The binder, a nanobody, covers a mostly helical surface of an amidohydrolase-related domain-containing protein from Halomonadaceae, along with a neighbouring loop and the start of the chain. Charged, aromatic and aliphatic side chains lie side by side there.

Target sequence, possibly one domain of the protein: MSKIVDAHAHVFTHQCQFANNPRHCPSYEAPLTTYLDLLDRWGIAHGVLVQPSFLGTHNDYLMECLRRHPKRLRGVAVLDPRVDDDELDEMETLGIQGSRLNWIGRTVDALQASQWRDLFCRLESRRWHVEIQAEGNTLLSILDLLAQWELDLVIDHFGRPKDNAWRDPVIDRLCEGKESQRYWVKCSAPYRSQGDGLSDVSKRLLESLGPHRLMWGSDWPWTEHEHLYSYEKALHDIGQWIPESELEQVTSETARRFYGFDG

Starting nanobody: QVQLQESGGGLVQPGGSLRLSCAASGRDFTIAIASWFRQAPGKEREFVAVAIGPGVFAFYADSVQGRFTVSRDDAKNTVYLQMNSLKPEDTAVYYCAIVVPNSRGEFSDYWGQGTQVTVSA

Co-folded model of the target and the binder:
């Protein structure tokens, strides 16, 4: 296997406990064994499993996957803000050191509640990162809120820009904000934003944040977009967005360092 | 529509070299991804190398890193695997695979028939 890391993928089965009232529930399974076969097919050494939104805070399958492959996989959970420290300790032992906020179409006001602020303090103390799926003004507001803590912040899917690289307020904030040294960006999932123009977004991010703050992810299995994407397309796209001289850093070393993979 | 033919396999002594060729034929296509896989007797097919785009971004299985080099000649629609410092554990059938985009951005996989490489101790 190579040194490549897929920094963003999802796994689930029909046996998983699903969130109450998910907006989307896939009709198919994406089990760990299928994902590992994809990694093996392309010689990819490591994967980072991110809890899918439709499984909510039921991280049981994610944790089981990490328990079975502790050297190959790392994880990002979705947390209830009242999660106890014993559960966080167990997650950390399994290779989870981050929590994802799924804030598409939601207001930031919910994150102002005392239990969320307490969670952010606990994540800060543990040196866990926060991964953010949000866009537009919501993403900007979350970045403003999280500036109160010393947290590493992972921005999903280029920050889901809605405008070109030179006019998008999110890209401006990531590149020119006073907290920009705390940002990592996942170069992934072009179908979740304005896909044509991501080469310019990538160029701008490389110039301001540097390749050591960018990491590649497949976003497998491309929920709601399975007919538009493939693992092959994900591999091709990172080569289109990132210059050859930077590709080893973005496809391997950034994520290896960030998620603590050996070798 | 696109057909692949591997060649260049054969019998070689440990420490020797071989160059595999994968000639692609067909009408009006471009190679987006070129890759090599291998399958030893009684084992599953495994990844060897991949080259992405015309810019020669390539990565390799750890077992062949530093010994094998993938390359391509777009004028001839041919993909190569230069294999140096061959070891008995490199004995396998080697398969070329290419990924070709269509005008709608959809990617199609094409696989060759394989060529035997034997490294005798």
């Amino acid at each position: 296997m190579s040194k490549i890391v897929d920094a963003h993928a999802h796994v689930f089965t029909h046996q998983c406990q699903f969130a109450n009232n998910p907006r989307h529930c896939p009709s198919y399974e994406a089990p760990l064994t299928t994902y590992l076969d994809l990694l093996d097919r392309w010689g990819i050494a490591h994967g980072v499993l991110v809890q899918p939104s439709f499984l909510g805070t039921h991280n049981d399958y994610l944790m089981e996957c990490l328990r079975r492959h502790p050297k190959r996989l790392r994880g990002v959970a979705v947390l209830d803000p009242r999660v106890d420290d014993d559960e966080l300790d167990e997650m950390e032992t399994l290779g989870i050191q981050g929590s994802r906020l799924n804030w598409i179409g939601r207001t930031v006001d919910a994150l102002q509640a005392s239990q969320w602020r307490d969670l952010f303090c606990r994540l800060e103390s543990r040196r866990w990162h926060v991964e953010i799926q949000a866009e537009g003004n919501t993403l900007l507001s979350i970045l403003d809120l999280l500036a109160q803590w010393e947290l590493d912040l992972v921005i999903d899917h280029f920050g889901r820009p809605k405008d070109n690289a030179w006019r998008d307020p999110v890209i401006d904030r990531l590149c020119e904000g006073k907290e920009s040294q705390r940002y990592w960006v996942k170069c992934s999932a072009p179908y979740r934003s304005q896909g044509d123009g991501l080469s310019d977004v990538s160029k701008r991010l490389l110039e301001s944040l540097g390749p050591h703050r960018l990491m590649w992810g497949s976003d497998w299995p491309w929920t709601e977009h399975e007919h538009l994407y493939s693992y092959e397309k994900a591999l091709h796209d990172i080569g289109q967005w990132i210059p050859e001289s930077e590709l080893e850093q973005v496809t391997s070393e950034t994520a290896r360092r960030f998620y603590g993979f050996d070798g | 529509q696109v057909q692949l033919q591997e060649s260049g396999g054969g019998l070689v002594q440990p420490g020797g070299s071989l160059r595999l060729s994968c000639a692609a034929s067909g009408r009006d296509f471009t190679i987006a991804i070129a890759s090599w896989f291998r399958q030893a007797p009684g084992k599953e097919r495994e990844f060897v190398a991949v080259a992405i785009g015309p810019g020669v971004f390539a990565f390799y299985a750890d077992s062949v890193q530093g010994r094998f080099t993938v390359s391509r000649d777009d004028a001839k629609n041919t993909v190569y695997l230069q294999m140096n410092s061959l070891k008995p554990e490199d004995t396998a059938v080697y398969y070329c695979a290419i990924v070709v985009p269509n005008s709608r951005g959809e990617f199609s996989d094409y696989w060759g028939q394989g060529t035997q490489v034997t490294v005798s101790a």

All structures here are predicted, and each outcome is computed from the modelled interface rather than measured. Numbering is sequential along each chain, not by an antibody scheme. Each round makes substitutions in the template, the best binder so far.

## Round 1

How does F57->R/F107->T, in CDR2 and CDR3, compare with the starting design?

Result: It ranks worse. R57 forms a salt bridge with target E248 and a backbone hydrogen bond to E244. However, F107 lay against target E232, K233 and H236, and threonine reaches only K233. Losing that ring may outweigh the polar gains, though neither substitution is tested alone.

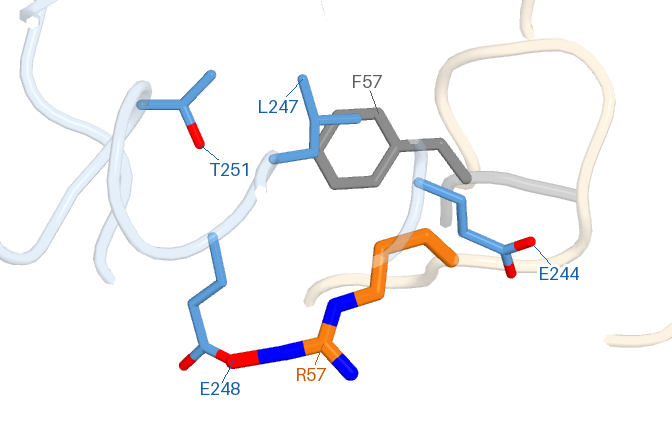
F57->R beside target E244, L247, E248 and T251, with the old side chain gray, the new one orange and target residues blue. Each close-up shows one of several predicted models, with close polar atoms joined by dashes; the discussion ignores those that don't recur across predictions.

## Round 2

What follows from A32->L/F59->Y, in CDR1 and CDR2?

Result: The pair scores below the template. L32 meets target H236, as alanine did. Y59 keeps target I4, adds S2, and hydrogen-bonds to T251 and the backbone of L247. These added contacts do not explain the decline.

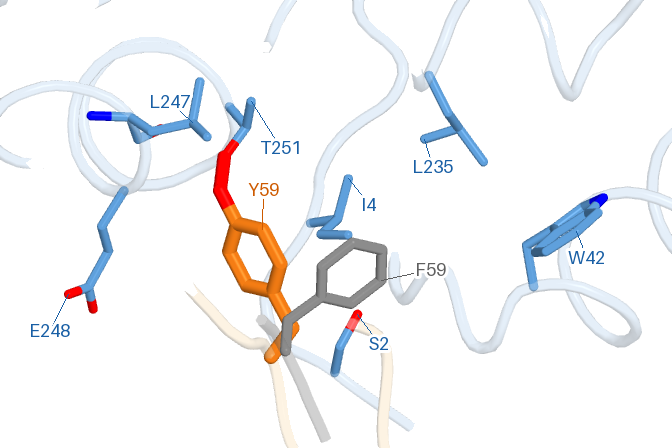
F59->Y among target S2, I4, L247, T251 and their neighbours.

## Round 3

Where does G55->S/F59->H/F107->Y, spanning CDR2 and CDR3, rank?

Result: It ranks worse. S55 moves into contact with target E244, and H59 hydrogen-bonds to the target's G43 backbone. Y107 hydrogen-bonds to target H236 but leaves E232, while binder D62 loses its backbone bond to target M1. More polar rings may suit these sites less well than phenylalanine, but the effects cannot be separated.

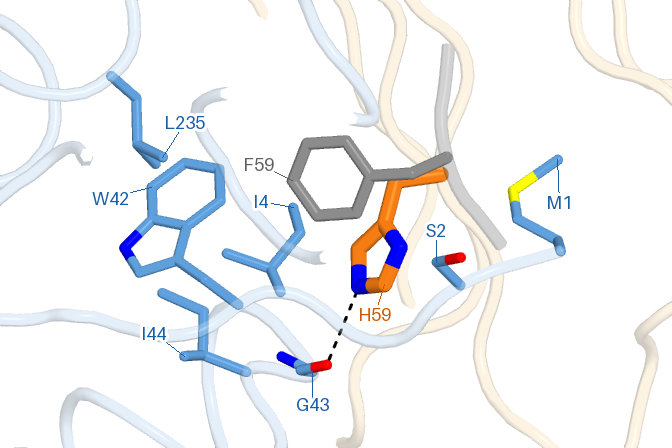
F59->H near target I4, W42, G43, I44 and L235.

## Round 4

What does I33->N/F57->V do in CDR1 and CDR2?

Result: It is predicted to be severely damaging, and the binder can no longer be placed reliably. In the template, I33 rests against target W42 and E232, and F57 against L247. A polar amide and a shorter side chain plausibly weaken this nonpolar packing.

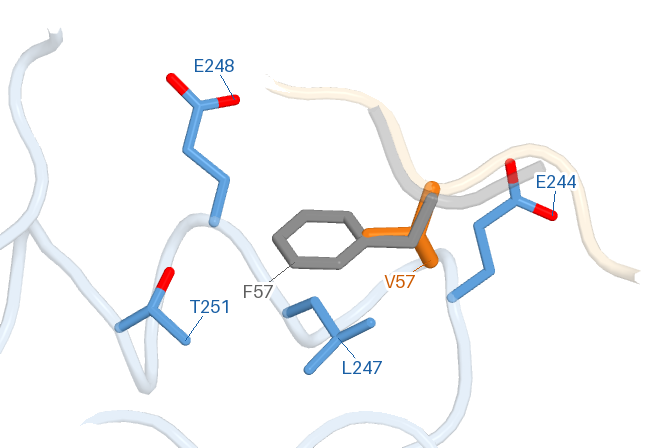
F57->V, laid onto the template's pose, with target E244, L247, E248 and T251.

## Round 5

How does I33->T fare alone in CDR1?

Result: It scores far below the template, again without a dependable binding arrangement. Threonine is branched like isoleucine but smaller and polar, which suggests that the spot beside target W42 needs a substantial hydrophobic side chain.

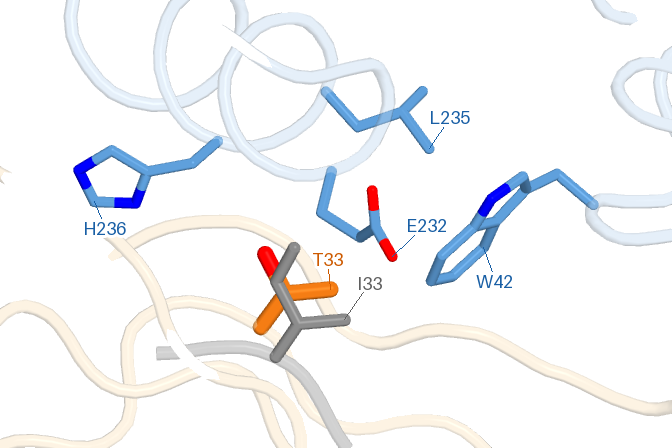
I33->T with target W42, E232, L235 and H236.

## Round 6

What is the effect of A32->T/I33->L/G105->W, in CDR1 and CDR3?

Result: The combination ranks worse. T32 still meets target H236, but L33 contacts L235 in place of W42 and E232. W105 reaches out to target P190 and Y191, and binder F107 loses E232. The bulky tryptophan may shift the interface, although no one substitution can be blamed.

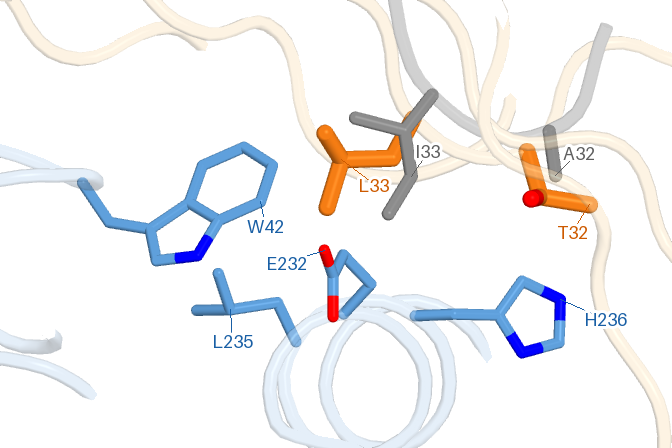
I33->L/A32->T beside target W42, E232, L235 and H236.

## Round 7

How does the design respond to G53->V/P101->K/N102->D, in CDR2 and CDR3?

Result: The set is predicted to be advantageous, and all three substitutions enter the template. None of the old residues had a consistent target contact. Now V53 grazes target G239, K101 grazes H236, and D102 still has no regular partner. Elsewhere, binder F47 gains target S2 and binder V99 gains W42. The benefit may be indirect, since replacing glycine and proline alters the shapes a loop can adopt.

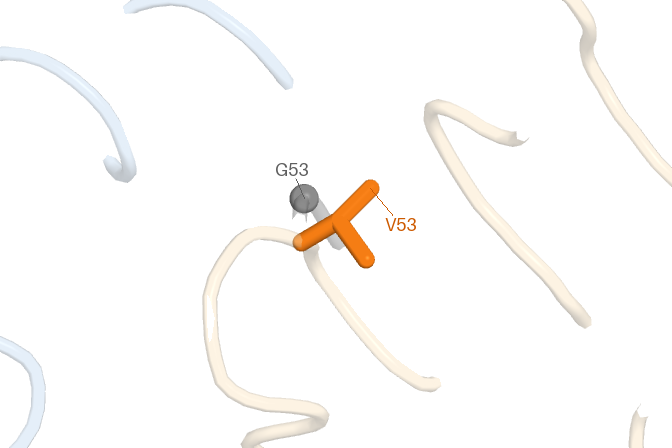
G53->V, with no target residue near enough to be drawn.

## Round 8

What happens with V53->Y/F57->N/F107->S, in the same two loops?

Result: It ranks far worse, and no trustworthy complex emerges. In this template, F57 covers target E244, L247 and E248, while F107 covers K233 and H236. Small polar residues probably cannot replace those broad surfaces, and tyrosine at 53 might also crowd the site.

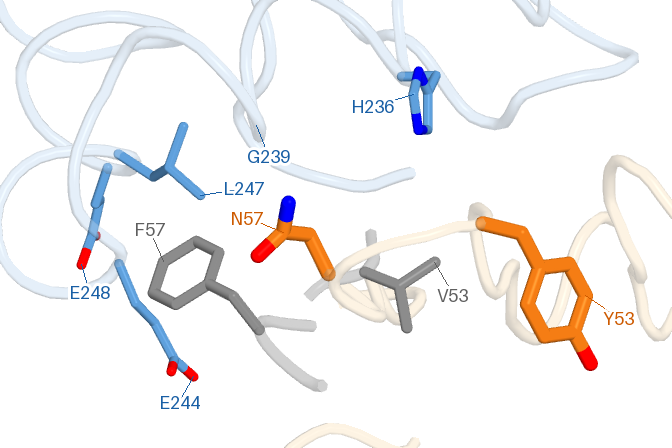
F57->N/V53->Y with target H236, G239, E244, L247 and E248.

## Round 9

Where does the single CDR2 substitution V56->S leave the design?

Result: It scores above the template and is carried forward. Valine only brushed target E244, whereas serine hydrogen-bonds to it through both backbone and side chain. A small hydroxyl donor is a natural partner for a carboxylate, which likely explains the gain.

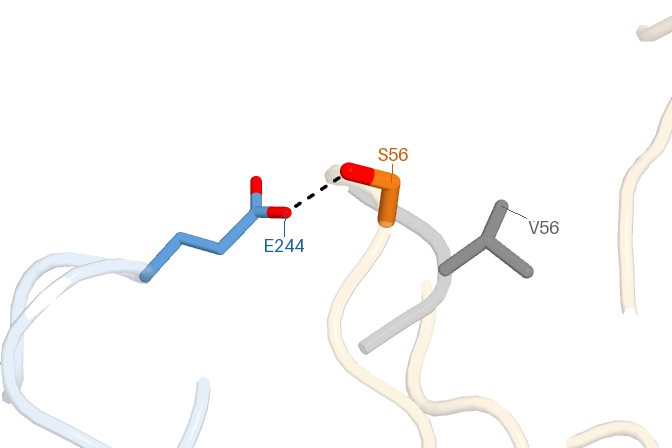
V56->S beside target E244.

## Round 10

How does I33->L/D109->E, in CDR1 and CDR3, compare?

Result: It ranks better and becomes the template. L33 retains target W42 and E232 and adds L235 and H236, and binder F59 also gains L235. E109 keeps the salt bridge to target R41 without aspartate's close approach to the like-charged E232. Fuller packing and less repulsion may outweigh two losses, binder D62's backbone bond to target M1 and binder W111's contact with R41. Leucine also appeared in the lower-ranked design of round 6, so its value may depend on its surroundings.

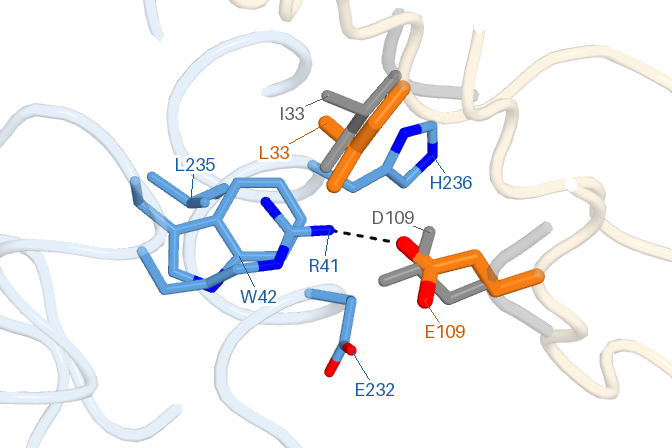
I33->L/D109->E with target R41, W42, E232, L235 and H236.

## Round 11

What comes of F57->K/V99->W, in CDR2 and CDR3?

Result: The pair is predicted to be damaging. K57 makes a salt bridge with target E248 but gives up L247, while W99 adds target W42. Binder A32 and I52 gain contacts, yet S56 loses its hydrogen bonds to target E244 and F59 loses L235. As in round 1, a new charge pair at 57 does not appear to cover the losses.

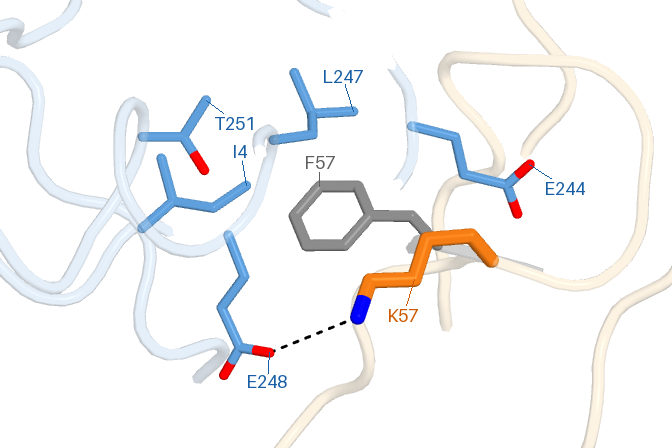
F57->K near target I4, E244, L247, E248 and T251.

## Round 12

How does D28->T/A58->G/K101->I, with a substitution in each CDR, perform?

Result: It is predicted to be tolerated, ranking about level, and the template stays unchanged. Positions 28 and 58 make no lasting target contact before or after. I101 settles against target H236, and binder I52, F59 and D62 gain contacts, but V53 and S56 lose interactions with target E244. Gains and losses may cancel.

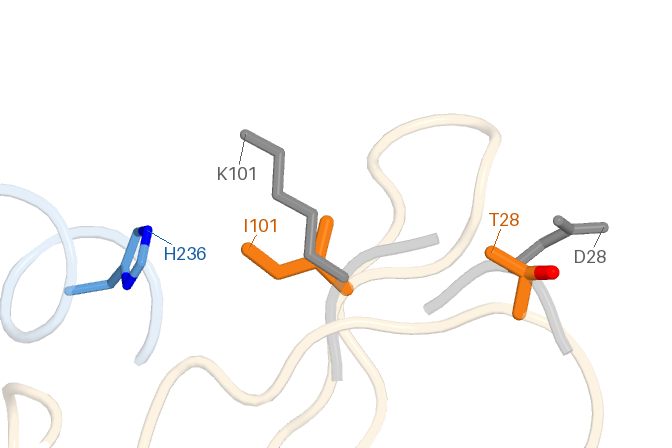
K101->I/D28->T, shown with target H236.

## Round 13

What does E109->Y do on its own in CDR3?

Result: It scores below the template. Tyrosine hydrogen-bonds to target R41 and lies against W42 and E232, but the salt bridge is gone. Opposite this arginine, a negative charge seems to be worth more than extra surface.

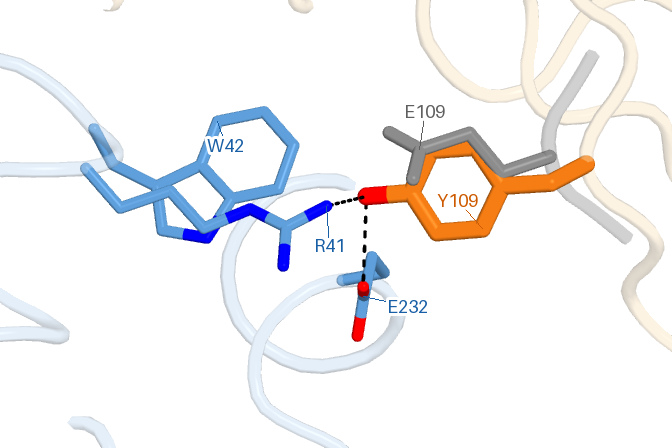
E109->Y beside target R41, W42 and E232.

## Round 14

How does F107->S/E109->A, also in CDR3, turn out?

Result: It ranks far worse, leaving the binder's placement uncertain. The substitutions remove both the ring that covered target E232, K233 and H236 and the charge that paired with R41. CDR3 probably loses much of its hold, though each residue's share is unknown.

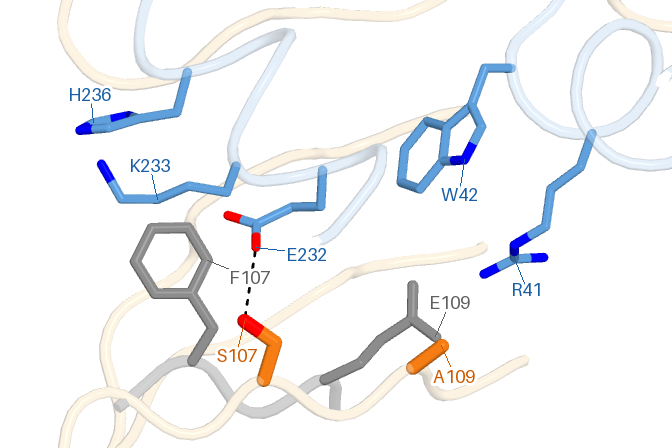
F107->S/E109->A with target R41, W42, E232, K233 and H236.

## What the target wants

The best design is the template from round 10, which carries I33->L/G53->V/V56->S/P101->K/N102->D/D109->E. It ranks far better than the start, and its interface is predicted with confidence.

Final nanobody: QVQLQESGGGLVQPGGSLRLSCAASGRDFTIALASWFRQAPGKEREFVAVAIVPGSFAFYADSVQGRFTVSRDDAKNTVYLQMNSLKPEDTAVYYCAIVVKDSRGEFSEYWGQGTQVTVSA

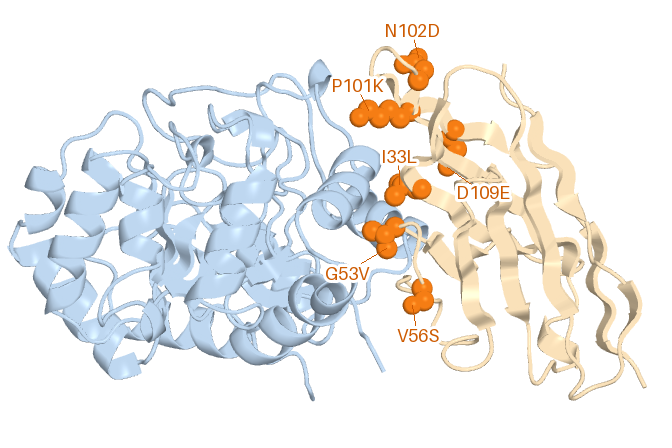
The whole final complex, with the target pale blue, the binder pale orange and side chains that differ from the start as orange spheres.

The predictions favor a hydrophobic centre: leucine or isoleucine at binder position 33 against target W42, which binder F47 and V50 also contact. They favor phenylalanine at 57 over target L247, at 59 beside I4 and L235, and at 107 across E232, K233 and H236. Every design that replaces one of these three rings ranks worse, although each carries other substitutions too.

Around that centre, they favor a small hydrogen-bond donor at binder 56 for target E244, and an acidic residue at 109 that reaches target R41 while staying clear of E232. They disfavor a small polar residue at 33, losing the charge at 109, and trading the phenylalanines for new salt bridges or hydrogen bonds.